# Designing a minibinder for a Bacteroidales lipocalin-like protein

The target is a lipocalin-like domain-containing protein from Bacteroidales.

Target sequence: MKNFTLIACLTLGLISCSNTGYEKKIPGSWCEPIPGRAQDVQGIKFQKDGKASSINMATLQYKSWKINGKTLILEGESTGNRQTLHFSDTLNIIQLDKDQLILKKGVGYQIHYKRYN

Starting binder sequence: EEVFEDENDIVYSKVKLDGDSGLIKAAVEDENGNLLSTIHTPVKPEDLKDPKARKKVRKLAKEDAKEFKEKQQ

Computed backbone of the complex, before any changes:
């Protein structure tokens, strides 16, 4: 396994470290429709200070976010079956502009968020 | 794969698998059909492939949704 950190430290030489401006674009509330309920939404609120919170997802509570290049790291707590589990989700940012946030988790799962007032 | 409904006006959706974990989602409603919240129950992908295990995790998701609704009083 090669030293990825060396590549990141020398981005000006070989691989440009992508500063996509994602950290400046992501703050705000981002929601998707709830399946079977077209008028209701669920999602994530991102705060500029790295805090996150959940919208209409009572047992999947995001707490913080971090962006590393095109990767979004979400941390939070999942409560179910009388237990609370801490989680860290790593998602690929496929698209982030003023109106859309498209995330990919794994090989086939994509989440399409729209900015929500 | 599918949206689930039960007798308590709770709508479940299948969580798309992503390797190591997935979620069973349920929409919990008040008596007028207004959304109170969605509820997510963590499951392992292998538990969604076996019919017996799938029935178990669906039952757990229903129990989580009922607990949440009881706390909303």
């Amino acid at each position: 396994m090669k030293n990825f950190t060396l590549i990141a430290c020398l981005t000006l030489g070989l691989i440009s470290c992508s500063n996509t401006g994602y950290e400046k674009k992501i703050p705000g509330s981002w929601c998707e429709p709830i399946p079977g309920r077209a008028q209701d939404v669920q999602g994530i609120k991102f705060q500029k200070d790295g805090k996150a919170s959940s919208i209409n997802m009572a047992t999947l509570q995001y707490k913080s976010w971090k962006i590393n290049g095109k990767t979004l790291i979400l941390e939070g707590e999942s409560t179910g079956n009388r237990q609370t589990l801490h989680f860290s989700d790593t998602l690929n940012i496929i698209q982030l502009d003023k109106d859309q946030l498209i995330l990919k988790k794994g090989v086939g799962y994509q989440i399409h968020y729209k900015r929500y007032n | 794969e599918e949206v689930f409904e039960d007798e308590n006006d709770i709508v479940y959706s299948k969580v798309k698998l992503d390797g190591d974990s997935g979620l069973i989602k349920a929409a919990v409603e008040d008596e007028n059909g207004n959304l109170l919240s969605t509820i997510h129950t963590p499951v392992k992908p292998e538990d969604l492939k076996d019919p017996k295990a799938r029935k178990k995790v669906r039952k757990l998701a229903k129990e989580d949704a009922k607990e949440f609704k009881e706390k909303q009083q």

Every structure and binding outcome here comes from prediction, not from measurement.

## The central strands and helix 2

Problem 1. The starting binder is the first parent sequence. What does L23Y+F68L, in strand 3 and helix 2, do to it?

Solution. Predicted stability is about unchanged. Binder Tyr23 rests against target Leu60, which the leucine only grazed, and binder Leu68 meets target Ala58 as the phenylalanine did. The parent sequence stays.

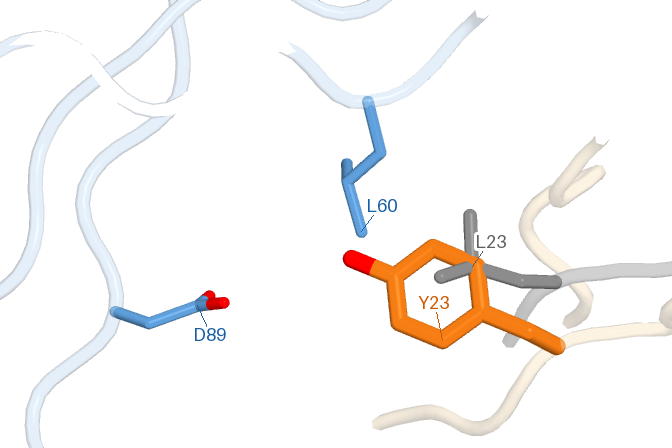
L23Y near target Leu60 and Asp89, with the old side chain gray, the new one orange and target residues blue. Here and below, any dashes link polar atoms that lie close in one sampled model; a bond that most other predictions lack is treated as absent in the text.

Problem 2. How does H40N+T41V+K66E, in strand 4 and helix 2, fare?

Solution. It is expected neither to help nor to hurt, and is not kept. Like histidine, binder Asn40 touches target Met57 and Leu60 and hydrogen-bonds through its backbone to Thr59. It adds a bond to target Gln42, without evident net benefit. Binder positions 41 and 66 make no lasting contact before or after.

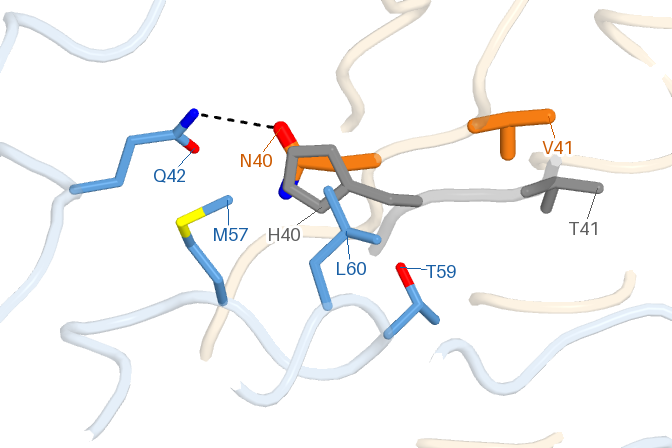
H40N+T41V with target Gln42, Met57, Thr59 and Leu60.

Problem 3. What follows from D64Q+E67Y, both in helix 2?

Solution. The pair is predicted to destabilize the complex and is dropped. In the parent sequence, Asp64 lies against target Gly80 and bonds to the Asn81 backbone, while binder Glu67 forms a salt bridge with target Arg82. The new design cannot be placed reliably, so loss of these interactions is only a possible cause.

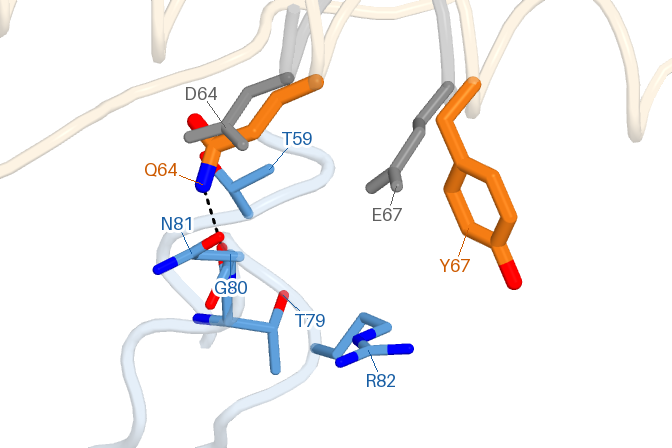
D64Q+E67Y with target Thr59, Gly80, Asn81 and Arg82.

Problem 4. What is the effect of E29K+H40D+E67W, spanning strands 3 and 4 and helix 2?

Solution. The expected effect is neutral, so the parent sequence stands. Binder Lys29 replaces a salt bridge to target Arg37 with a pairing of like charges. Binder Asp40 keeps only the backbone bond to target Thr59, and binder Trp67 loses target Arg82. A new bond from binder Lys25 to target Gln42 may compensate, but the contacts do not fully explain the tolerance. Glu67 appears dispensable, which casts suspicion on D64Q in the previous design.

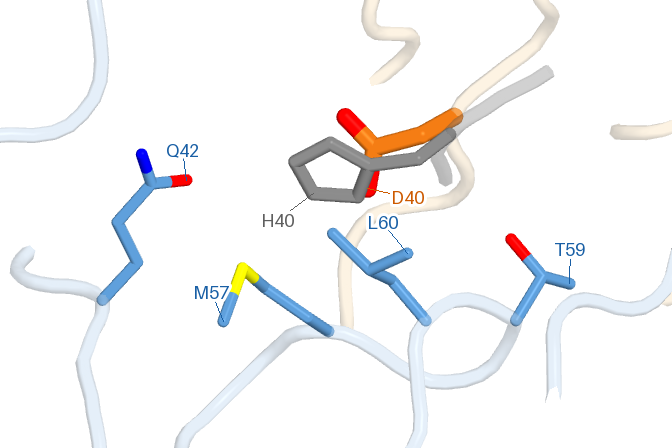
H40D with target Gln42, Met57, Thr59 and Leu60.

## Strand 4 and its surroundings

Problem 5. Does V11K+L35W, in strand 2 and the loop before strand 4, help or hurt?

Solution. It is expected to hurt and is set aside. Binder Leu35 nestles among target Ile34, Arg37, Asp40 and Asn56, whereas binder Val11 only skims target Pro35. Tryptophan may be too bulky for that niche, but there is no dependable model of the new complex, and neither substitution is tested alone.

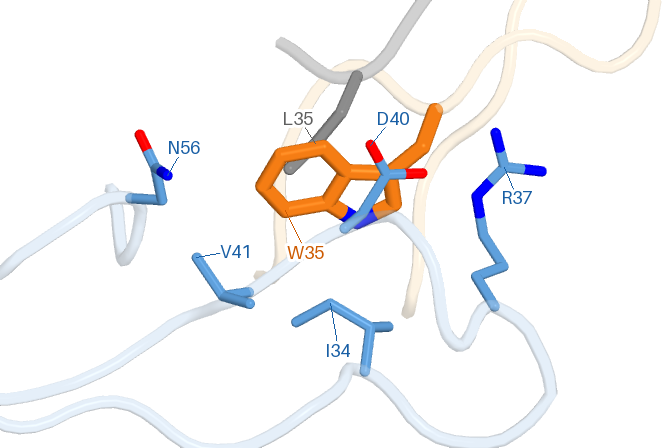
L35W with target Ile34, Arg37, Asp40 and Asn56.

Problem 6. What happens with K25A+S37V, in strands 3 and 4?

Solution. Destabilization is predicted, and the parent sequence remains. Binder Ser37 hydrogen-bonds to the target backbone at Asn56 and Ala58, while binder Lys25 lightly touches target Glu32 and Gln42. Valine lacks the hydroxyl for those bonds, a plausible cause, although the design's placement is uncertain.

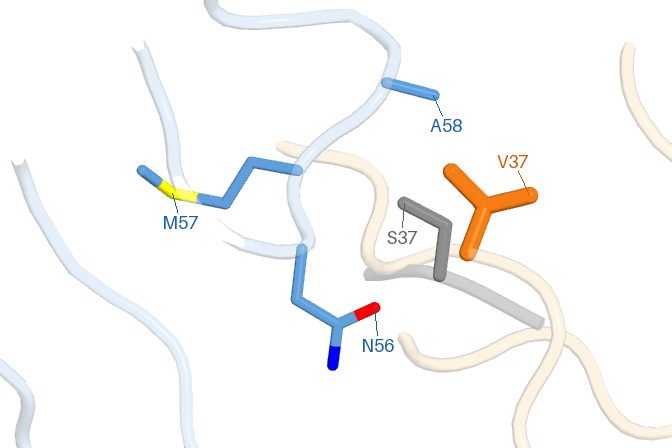
S37V with target Asn56, Met57 and Ala58.

Problem 7. How does A27W+T38V, in the same strands, compare?

Solution. This design is expected to hurt and is discarded. Binder Thr38 pairs its backbone with target Asn56 and Ala58, touches Ile34, and bonds through its side chain to Gln42 and the Asn56 backbone. Valine keeps the shape but removes the hydroxyl. Tryptophan might also crowd target Arg37, which binder Ala27 just reaches. No trustworthy structure emerges to separate these explanations.

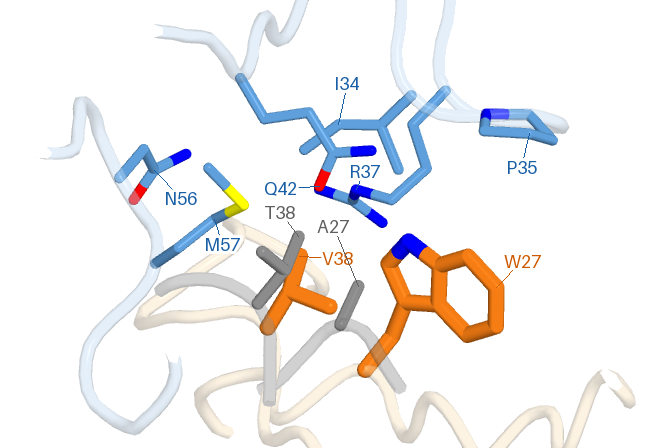
A27W+T38V with target Ile34, Arg37, Gln42 and Asn56.

## Around the target loop at Pro35 and Arg37

Problem 8. What does E1Q, at the binder's amino terminus, do alone?

Solution. It is predicted to stabilize the complex and joins the parent sequence. Binder Glu1 had no steady partner, whereas Gln1 leans on target Pro35. Removing the charge may ease that approach. Elsewhere, binder Asp18 comes near the like-charged target Asp89.

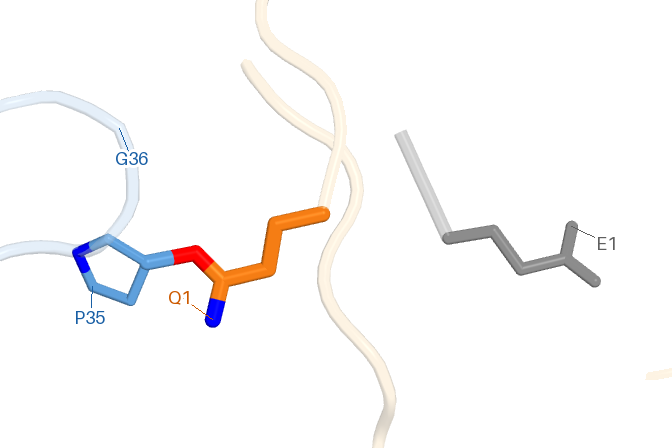
E1Q with target Pro35 and Gly36, the old binder overlaid on the new pose.

Problem 9. How does the complex respond to E29Y+F68L, in strand 3 and helix 2?

Solution. The pair is expected to help, and both substitutions are carried forward. Binder Tyr29 gives up the salt bridge but stays against target Arg37, and it touches and hydrogen-bonds to target Asp40. Binder Asp6 now supplies a salt bridge to that arginine, and binder Val3 and Val11 reach the same loop. Binder Leu68 scarcely meets target Ala58. The gains around the loop may explain the result, though neither substitution is isolated.

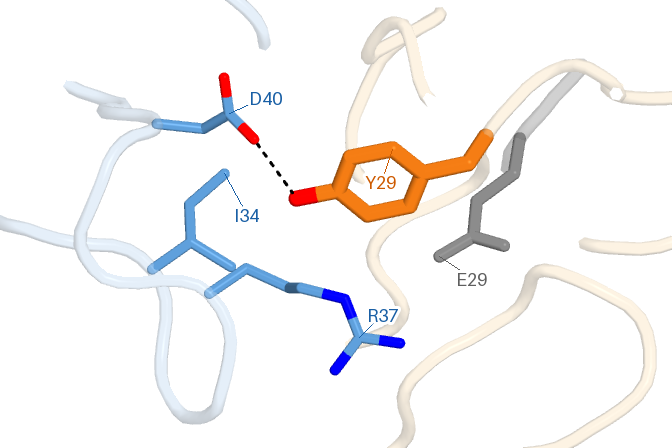
E29Y with target Ile34, Arg37 and Asp40.

## Strand 2 and its neighbours

Problem 10. What is the result of K16P, in strand 2?

Solution. Proline here is predicted to destabilize the complex, so the parent sequence is retained. Binder Lys16 only brushed target Tyr109, and Pro16 instead makes a backbone bond to target Lys105. Contacts with target Pro35 and Arg37 pass from binder Gln1, Asp6 and Val11 to Glu5, Ile10 and Tyr12. That rearrangement may be unfavorable, but the contacts give no clear cause.

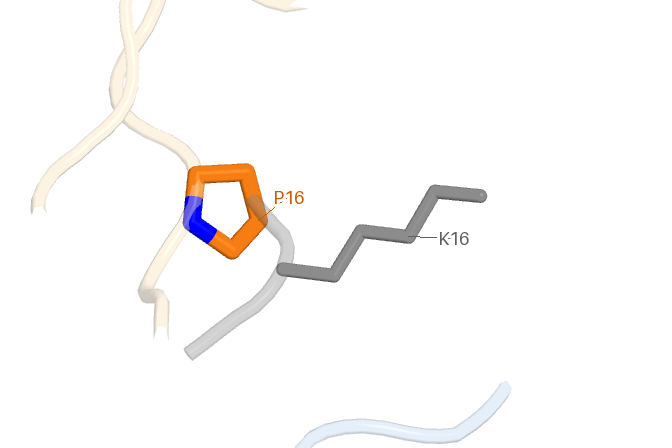
K16P, with the old binder overlaid on the new pose and no target residue near enough to draw.

Problem 11. What about V15R+K16P+L68F, in strand 2 and helix 2?

Solution. Together these are predicted to stabilize the complex, and the design becomes the parent sequence. The binder shifts on the target. Its Arg15 keeps valine's contact with target Tyr109 and adds a hydrogen bond to Tyr62 and a salt bridge to Asp89. Binder Pro16 sits against target Lys105 and Tyr109, and binder Phe68 regains fuller contact with target Ala58. Binder Leu17 and Asp18 engage the target strand from Phe87 to Asp89, while some contacts with target Pro35 and Arg37 lapse. Since K16P alone is expected to hurt, its effect probably depends on its companions, or they outweigh its cost.

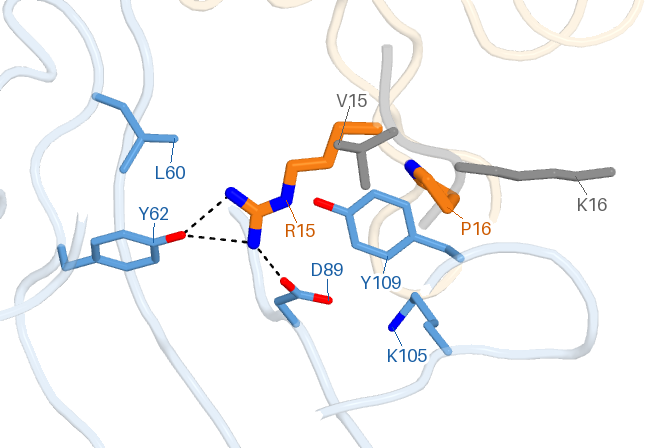
V15R+K16P with target Tyr62, Asp89, Lys105 and Tyr109, the old binder overlaid on the new pose.

## Across the binder's sheet

Problem 12. What does L23A, in strand 3, change?

Solution. It is expected to hurt greatly and is rejected. Binder Leu23 now lies against target Ser78, but alanine makes no stable contact. The bond from binder Arg15 to target Tyr62 also disappears, as do the contacts of binder Gln1 and Leu17 with target Tyr109 and Phe87. Tyrosine was tolerated in the earlier pose, so side-chain bulk here seems to support the wider interface.

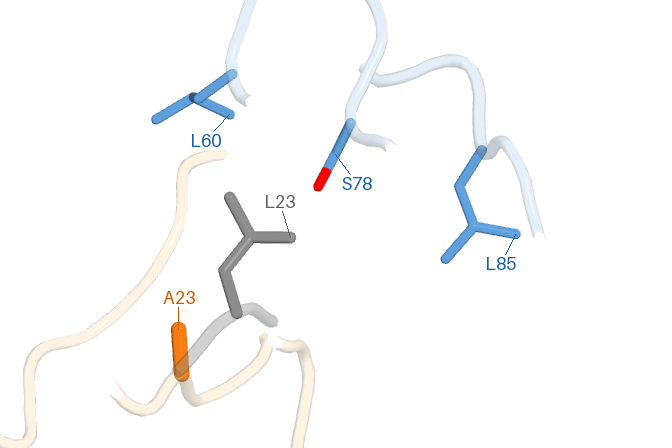
L23A with target Leu60, Ser78 and Leu85.

Problem 13. How does D18Q+P42L, in strands 2 and 4, perform?

Solution. Strong destabilization is predicted, and neither substitution is kept. Binder Asp18 pairs backbones with target Ser88, hydrogen-bonds to Ser88 and Thr90, and forms a salt bridge with Lys105. Gln18 manages only contact with target Phe87 and a bond to the Ser88 backbone. Binder Pro42 fits against target Gly80, Gln83 and Leu85, with a backbone bond to Asn81, whereas leucine retains only Leu85. Either loss could be responsible.

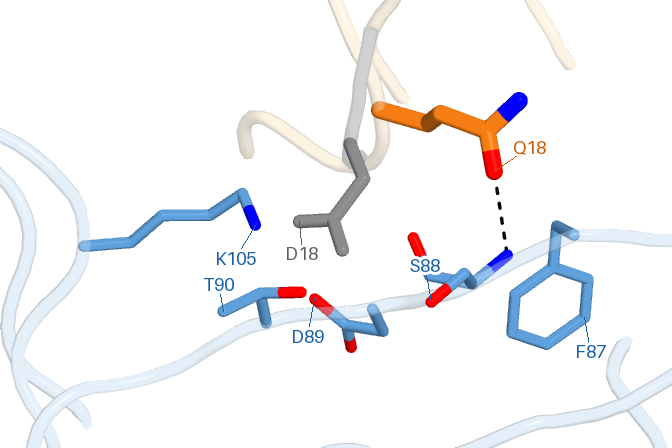
D18Q with target Phe87, Ser88, Asp89, Thr90 and Lys105.

Problem 14. What does P42H do by itself?

Solution. It is expected to hurt severely, so proline stays. Like leucine, binder His42 reaches only target Leu85, and binder Leu23 and His40 again lose target Ser78. This isolates position 42 and suggests that proline's compact, rigid ring fits the target's turn in a way these larger side chains cannot.

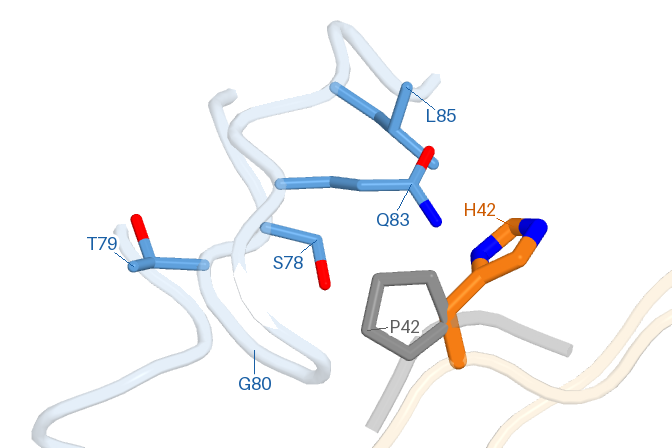
P42H with target Ser78, Gly80, Gln83 and Leu85.

Problem 15. What comes of T38Y+I39L, adjacent in strand 4?

Solution. The pair is predicted to destabilize the complex markedly and is dropped. Binder Tyr38 preserves the backbone pairing and still touches target Ile34 and Gln42, but loses threonine's side-chain bonds to target Gln42 and Asn56. Binder Leu39 meets target Thr59 as isoleucine did, while binder Leu23 leaves target Ser78. Alongside the valine design, this suggests that position 38 needs a hydroxyl close to the backbone.

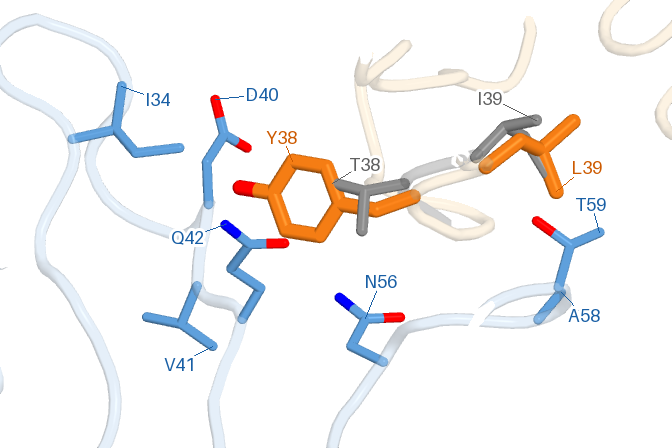
T38Y+I39L with target Ile34, Gln42, Asn56, Ala58 and Thr59.

Problem 16. Where does R15L+I39A, in strands 2 and 4, lead?

Solution. It is expected to hurt substantially, leaving the parent sequence in place. Leucine cannot reproduce binder Arg15's polar bonds to target Tyr62 and Asp89, and alanine offers target Thr59 less surface than binder Ile39 does. Both explanations are inferences, since the new binding arrangement is unresolved.

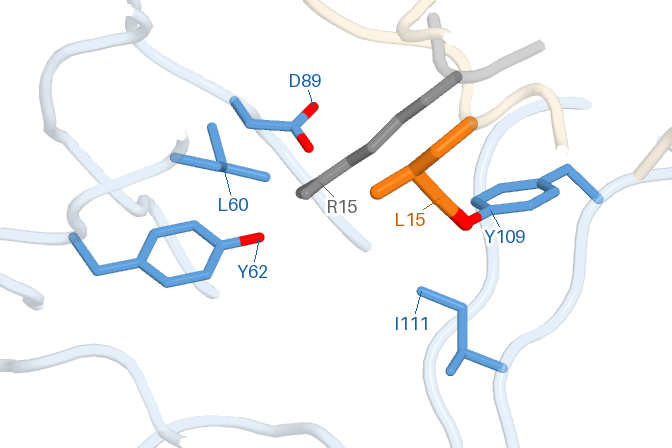
R15L with target Tyr62, Asp89 and Tyr109.

Problem 17. What is the effect of Y29E+H40S, in strands 3 and 4?

Solution. This design is predicted to stabilize the complex and is adopted. Binder Glu29 restores its salt bridge to target Arg37, which tyrosine merely touched. Binder Ser40 loses target Met57 but keeps Leu60 and the backbone bond to Thr59, and its small hydroxyl side chain bonds to target Thr59 and Ser78. Both changes look favorable, and the credit cannot be divided.

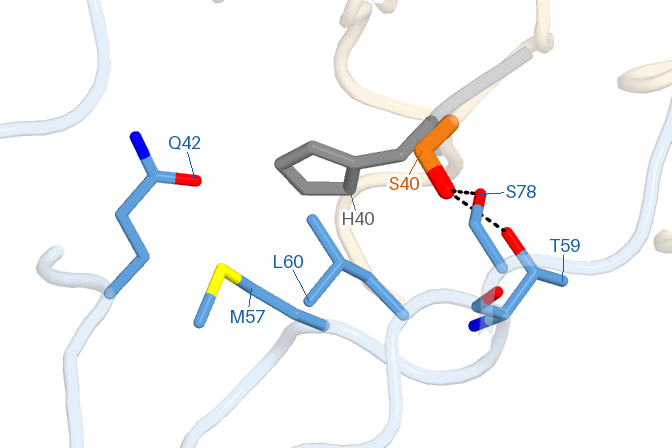
H40S with target Met57, Thr59, Leu60 and Ser78.

## The whole interface

The best design carries E1Q+V15R+K16P+H40S, with positions 29 and 68 back at their starting residues. Its interface is confidently modelled, and the complex is predicted to be far more stable than the starting one.

Final binder sequence: QEVFEDENDIVYSKRPLDGDSGLIKAAVEDENGNLLSTISTPVKPEDLKDPKARKKVRKLAKEDAKEFKEKQQ

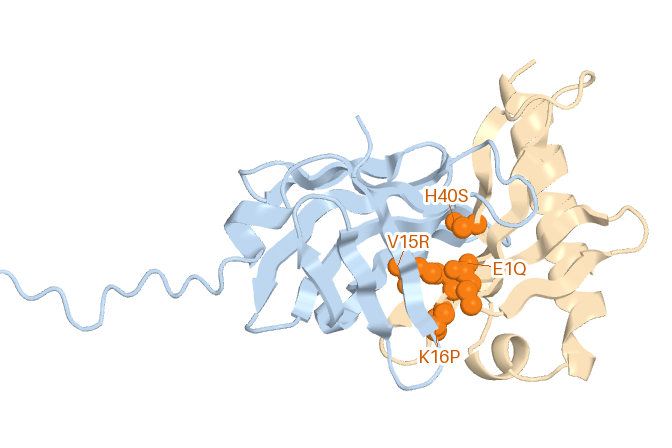
The final complex, with the target pale blue, the binder pale orange and side chains that differ from the start as orange spheres.

The predictions favor a binder whose strand 4 pairs with the target backbone at Asn56 and Ala58 and carries small hydroxyl side chains at positions 37, 38 and 40. Binder Ile39 covers target Thr59, and proline at binder position 42 fits the target's turn around Gly80. On strand 2, they favor Arg15 reaching target Tyr62 and Asp89, accompanied by Pro16, and Asp18 engaging target Ser88, Thr90 and Lys105.

Around these strands, the favored binder has a sizeable side chain such as leucine at 23, leucine at 35, aspartate at 64 and glutamine rather than glutamate at 1. Its positions 29, 67 and 68 appear more forgiving, with Glu29 facing target Arg37 in the final pose.

The clearest changes to avoid, according to the predictions, are shrinking binder Leu23 to alanine, replacing Pro42 with a larger residue and introducing Pro16 alone. Evidence from combined substitutions also argues against extra bulk at binder position 35, losing the short hydroxyl side chains at 37 and 38, and removing the charges at 15, 18 and 64.